Engineer: What surface of the target does the binder cover?

Analyst: An exposed strand edge and a neighbouring helix on a bacterial DUF4143 domain-containing protein. Every structure and binding outcome here is a computed prediction, not a measurement.

Engineer: The target sequence is MVHTLLRLDDLDDLLGHPVCGASWEGFVIETLLRAAPERSQPSFYRTATGAEVDLVLELPGNRLWAIEIKRGLAPKVEPGLRTALADLNPDRAFLVYAGQERYPKGDGIEAIGVGELAQELTALDD

The starting 88-residue minibinder is SGAIDSILMRFRGDTLTITLRDENGNTVEFEYRIENGRAVLERDRVYGDDDYDFDSDFVRRLNRFLRNFRGSTLALIIALYRFLKAFV

This is the structural model for those sequences.
């Protein structure tokens, strides 16, 4: 499994390793895609004017979730995310971060931990 | 041939669609299938100027990346996420 092969086992490998520096986002994407309903369709979207969202999920039932991935415990909503949300008009918008607290960020955006968001995705199965 | 204005990468099963639009509204769509651990280009379409050539540094780097990629669809999704983040 790719995730297992990319897992770094000790602190010596964590210092300055390129995989470690990018592993948070990869971990989040893998976790969420494994939790999402089987027919979910991920996409990535960017514009030259700075609109971006890390992960867009087209879910069964014509539902669209936009997911921005942040490191750290105090995530902020960037202007590029707001622009992308105006372009995409998703049903749900999340700011996934390293903490466990779920709280509103305004404009229909929710800060949420990876585990809780994965539970939300798993709960979409019927 | 204008600068790239937007990039959309969509994954549907083992199909990857990459849509590029330039600042002039010309659009190219590449469709790949993930087969035997590789991304194999199945077709491309150009919308706009019939003579339009989407020859950009992004397209050249993307083609090199996909030609060299080996792995599952999930691995490709994560690798393309990293590719897109590093490019911009």

How do they meet?

Analyst: The binder's first strand pairs with the target's strand from P42 to R46, while its second helix lies against target I29, L33 and F44.

Engineer: Each trial modifies the binder, starting from the best design so far. What do D5K and F11L, in the first strand, do?

Analyst: The pair is predicted to bind far worse. D5 made a backbone hydrogen bond to target A48, and F11 both paired with target P42 and packed against P42 and F44. No reliable pose remains. Losing the aromatic ring may matter, but so may the charge reversal.

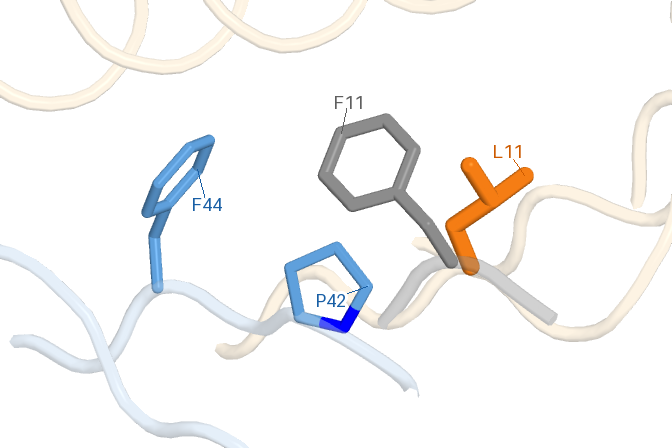
F11L overlaid on the earlier pose near target P42 and F44, with the old side chain gray, the new orange and target residues blue. Only one of the repeated predictions is pictured each time, with dashes for its possible hydrogen bonds; the text counts only contacts that most of the models share.

Engineer: And I7D, on the same strand?

Analyst: It is predicted to be tolerated, without a gain. Aspartate keeps the backbone hydrogen bond to target R46 and adds packing and a salt bridge there. Its weaker strand preference may offset those benefits. I7 stays.

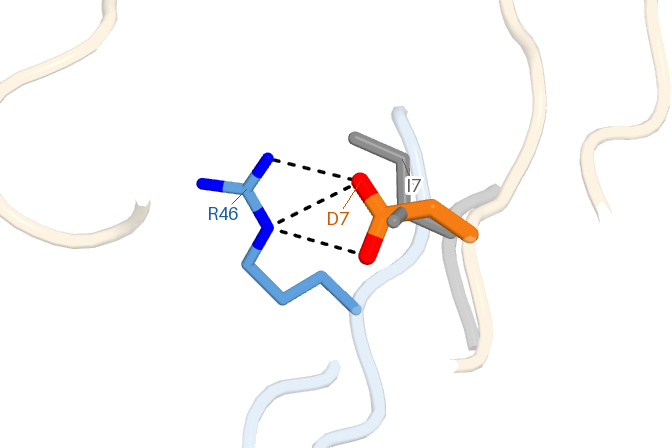
I7D beside target R46.

Engineer: What about M9N, R10Q, R12Y and K85I?

Analyst: Predicted affinity is much lower. M9 lay against target F44, R12 against Q41, and R10 and K85 formed salt bridges with target E58 and D54. The variant cannot be placed confidently, perhaps because it sheds hydrophobic packing and charge pairing together.

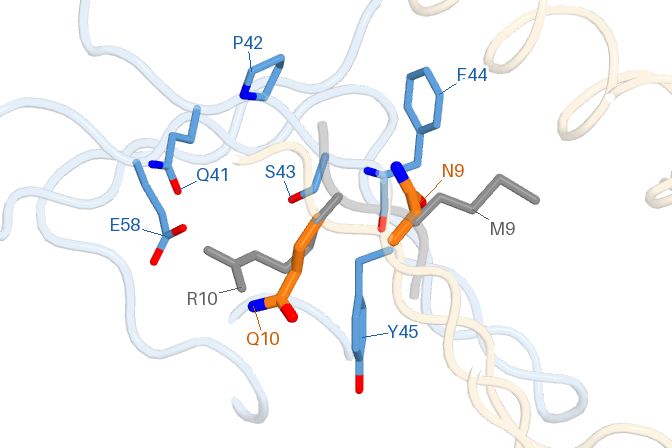
M9N and R10Q along target Q41 to Y45, with E58.

Engineer: How do L74D, I78V, Y81V and L84M fare in the second helix?

Analyst: They are expected to hurt badly. L74 and I78 rested on the target helix, Y81 reached target I29, F44 and D54, and L84 met R46. The new pose is uncertain. Smaller side chains and an acid near target E30 are plausible causes.

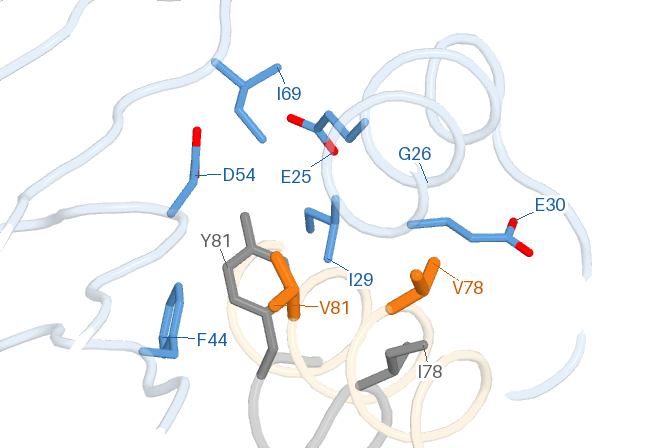
Y81V and I78V near target E25, I29, E30, F44 and D54.

Engineer: What does L80S do in that helix?

Analyst: The modelled interaction gets stronger, and the substitution is kept. Both leucine and serine only graze target F44, so the contacts do not explain the gain.

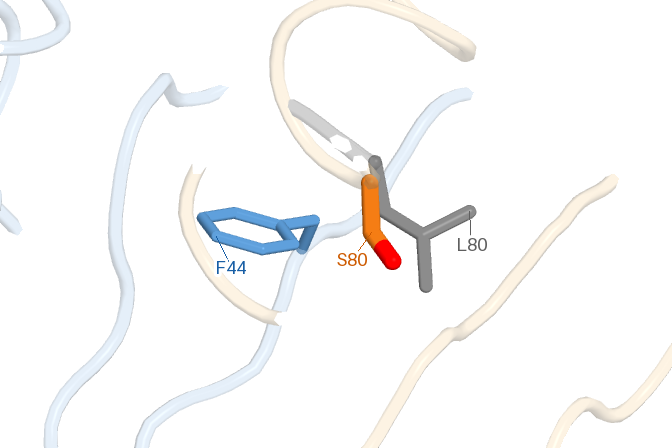
L80S beside target F44.

Engineer: Then D5E with Y81H?

Analyst: This pair is predicted to bind better, and both carry forward. E5 keeps the backbone bond to target A48. Like tyrosine, H81 packs against target E25, I29, F44 and D54 and hydrogen-bonds to D54. Binder K85 gains a salt bridge with E25, which may contribute, but neither substitution can be credited alone.

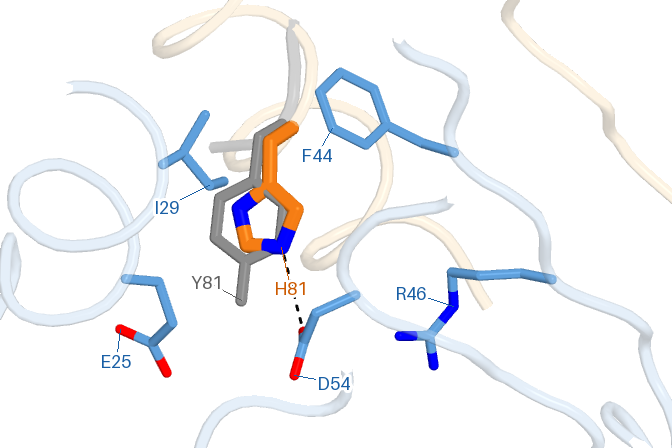
Y81H among target E25, I29, F44, R46 and D54.

Engineer: What about A75R, also in the second helix?

Analyst: Predicted affinity is about the same, so it is set aside. Alanine had no lasting contact, and arginine merely brushes target E30. Binder K85 gains a backbone bond to target R46, while L74 loses its packing on R34.

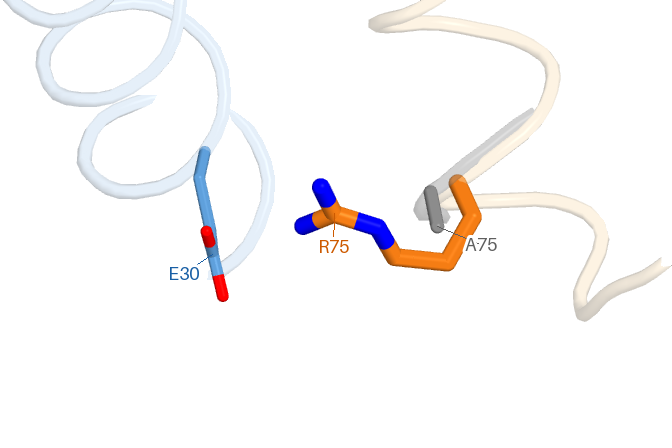
A75R near target E30.

Engineer: And L84T, further along?

Analyst: It is predicted to be tolerated, with no advantage, and is not kept. Leucine packed against target F44 and R46, whereas the shorter threonine keeps only F44. Binder F87 now meets R46, possibly compensating.

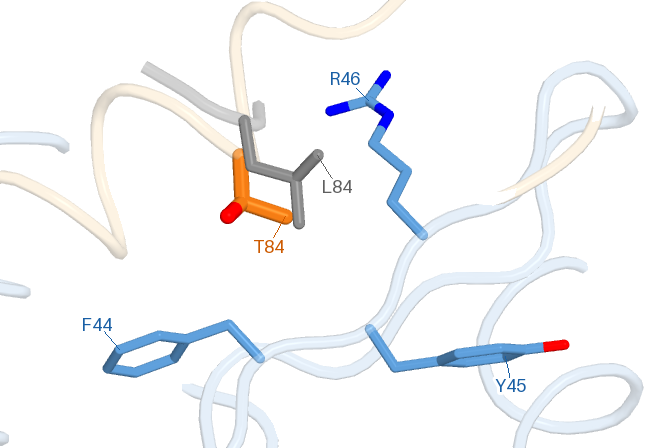
L84T beside target F44, Y45 and R46.

Engineer: What happens with I7L, Y52F, N63K and A75R?

Analyst: The set is predicted to be advantageous and becomes the best design so far. L7 keeps the backbone bond to target R46 and adds packing against it, while binder L84 stops packing there and S80 settles against target F44. The other substituted positions make no lasting target contact. Leucine may suit arginine's hydrocarbon stem, but its effect is not isolated.

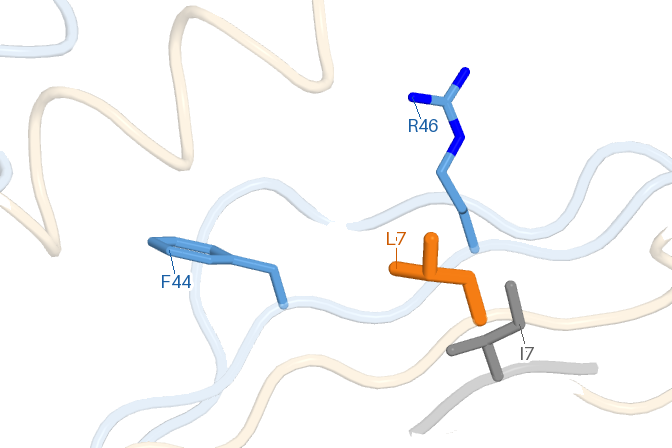
I7L near target F44 and R46.

Engineer: How about L7V, R12Q, I77E and A86I?

Analyst: The modelled interaction gets far weaker. Binder L7 and R12 lay along the target strand, I77 packed against target L33, P42 and F44, and A86 had no stable contact. No dependable pose emerges. Placing glutamate in that hydrophobic patch is a likely cost, though unproven.

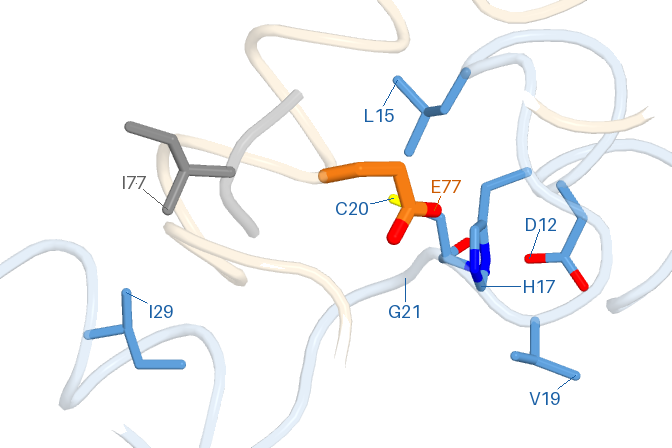
I77E overlaid on the earlier pose, with target L15, H17, V19, C20 and I29.

Engineer: And I4V, L7Y, L74N and A79M?

Analyst: That variant is predicted to bind worse. Position 4 still skims target A48, Y7 retains leucine's contacts with R46, and position 79 stays off the interface. N74 loses leucine's packing against target E30, L33 and R34, making it the clearest suspect.

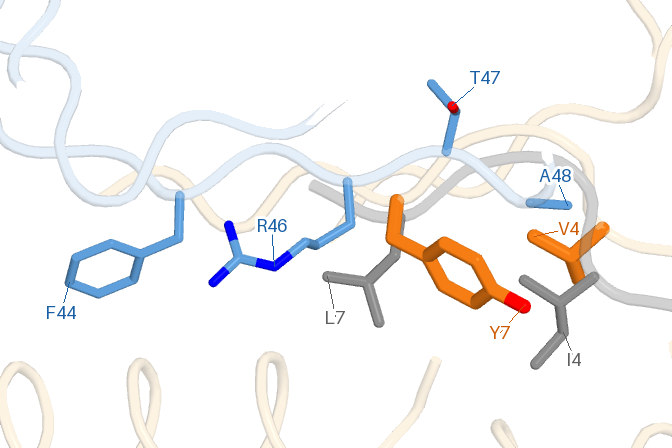
L7Y and I4V near target F44, R46, T47 and A48.

Engineer: What about T27I, in the third strand, with L84T?

Analyst: Together they are predicted to be very damaging. Binder T27 had no regular target contact, while L84 packed against target F44 and made a backbone bond to R46. The variant's placement is unreliable.

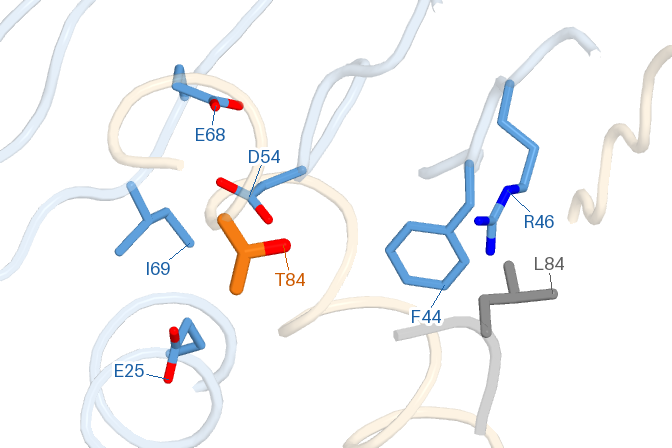
L84T overlaid on the earlier pose near target E25, F44, R46 and D54.

Engineer: And L84T with D44E, in the fourth strand?

Analyst: Predicted affinity is again much lower. Binder D44 was off the interface, and with no trustworthy pose, L84's contacts cannot be followed. The shared L84T is suspect, but it was tolerated earlier, so any harm probably depends on the surrounding sequence.

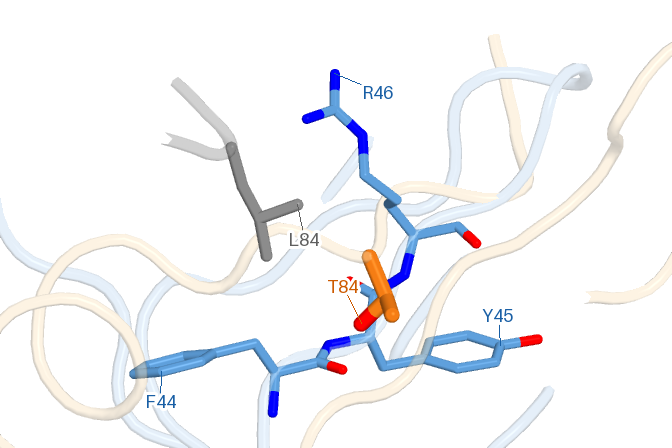
L84T overlaid on the earlier pose beside target F44, Y45 and R46.

Engineer: How do L7M, F65L, F69Y and R70Y fare?

Analyst: They are expected to hurt greatly. M7 keeps the backbone bond to target R46 but loses the packing, and binder M9 stops packing against target F44. Positions 65, 69 and 70, in the first helix and following loop, had no stable contacts. Now L65 grazes target D12 and L15, and Y69 packs against L15, which may signal a shifted fit.

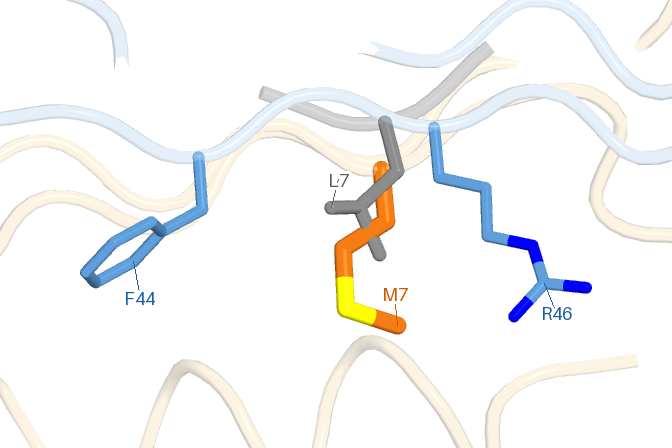
L7M near target F44 and R46.

Engineer: What does A79L do alone?

Analyst: The modelled interaction gets weaker. Neither residue holds a contact with the target, so the interface offers no explanation. The larger side chain might disturb the binder's own packing.

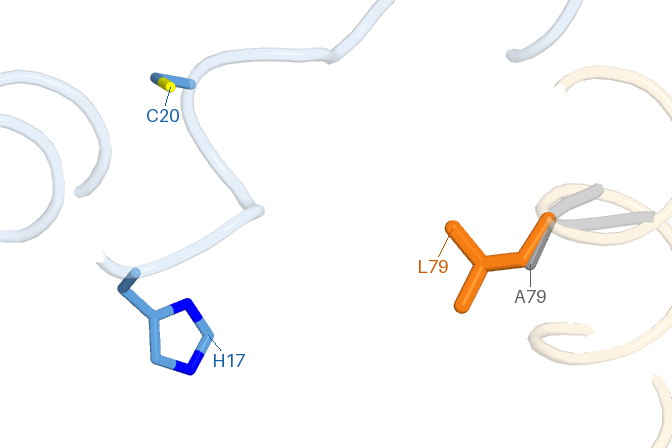
A79L with target H17 and C20.

Engineer: And R70Q, in the loop?

Analyst: Predicted affinity is essentially unchanged. Neither side chain engages the target, so this charge appears dispensable. R70 stays.

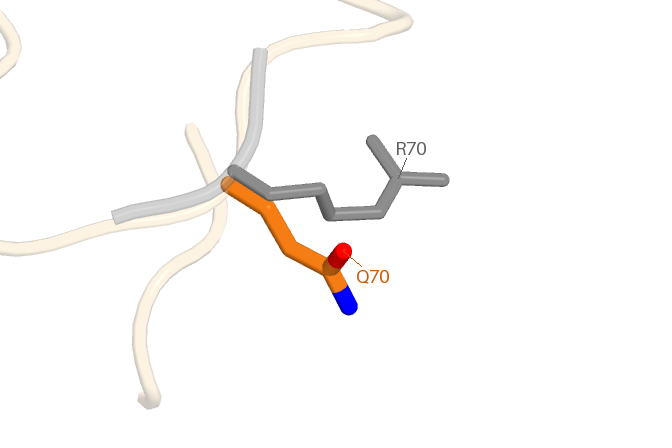
R70Q, with no target residue near enough to draw.

Engineer: What about R10G, R70E, I77L and R82Q?

Analyst: The combination is predicted to bind far worse. R10 packed against target S43, I77 against L33, P42 and F44, and R82 against V19, while R70 was off the interface. No convincing pose survives. Glycine could loosen the pairing strand and leucine could fit the patch differently, but the causes cannot be separated.

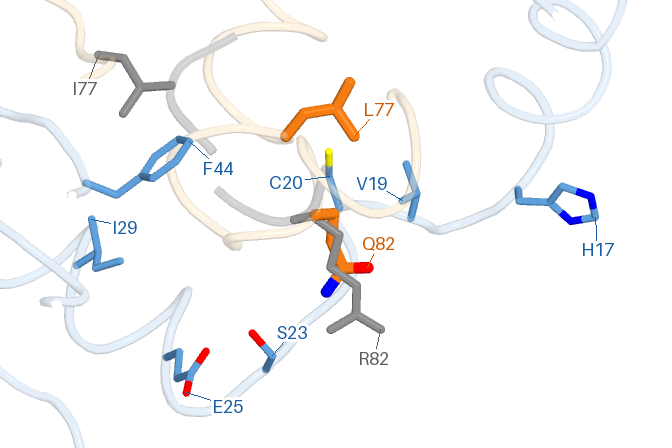
R82Q and I77L near target V19, C20, E25, I29 and F44.

Engineer: Which design is best overall?

Analyst: The one carrying D5E, I7L, Y52F, N63K, A75R, L80S and Y81H. It has a confidently modelled interface and is predicted to bind far better than the start.

Its sequence is SGAIESLLMRFRGDTLTITLRDENGNTVEFEYRIENGRAVLERDRVYGDDDFDFDSDFVRRLKRFLRNFRGSTLRLIIASHRFLKAFV

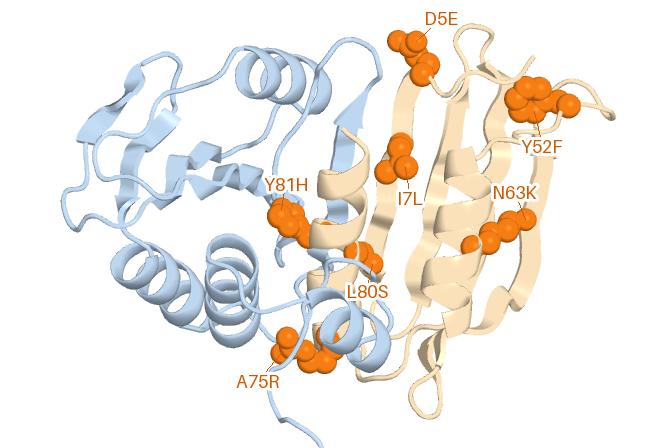
The final complex, with the target pale blue, the binder pale orange and side chains differing from the start as orange spheres.

Engineer: What does this target want from a binder?

Analyst: The predictions favor a strand whose backbone, at binder positions 5, 7, 9 and 11, pairs with target A48, R46, F44 and P42. Position 7 accepts different chemistries, while hydrophobic M9 and F11 cover target F44. On the helix, they favor hydrophobic side chains at 74 and 77 against target L33, serine over leucine at 80, a hydrogen-bonding ring at 81 for target D54, and a positive charge at 85 near E52 and D54. Leucine is the safer choice at 84.

They argue against extra bulk at 79 and, more tentatively because those substitutions came in groups, against polar or acidic residues at 9, 74 and 77 and glycine in the pairing strand.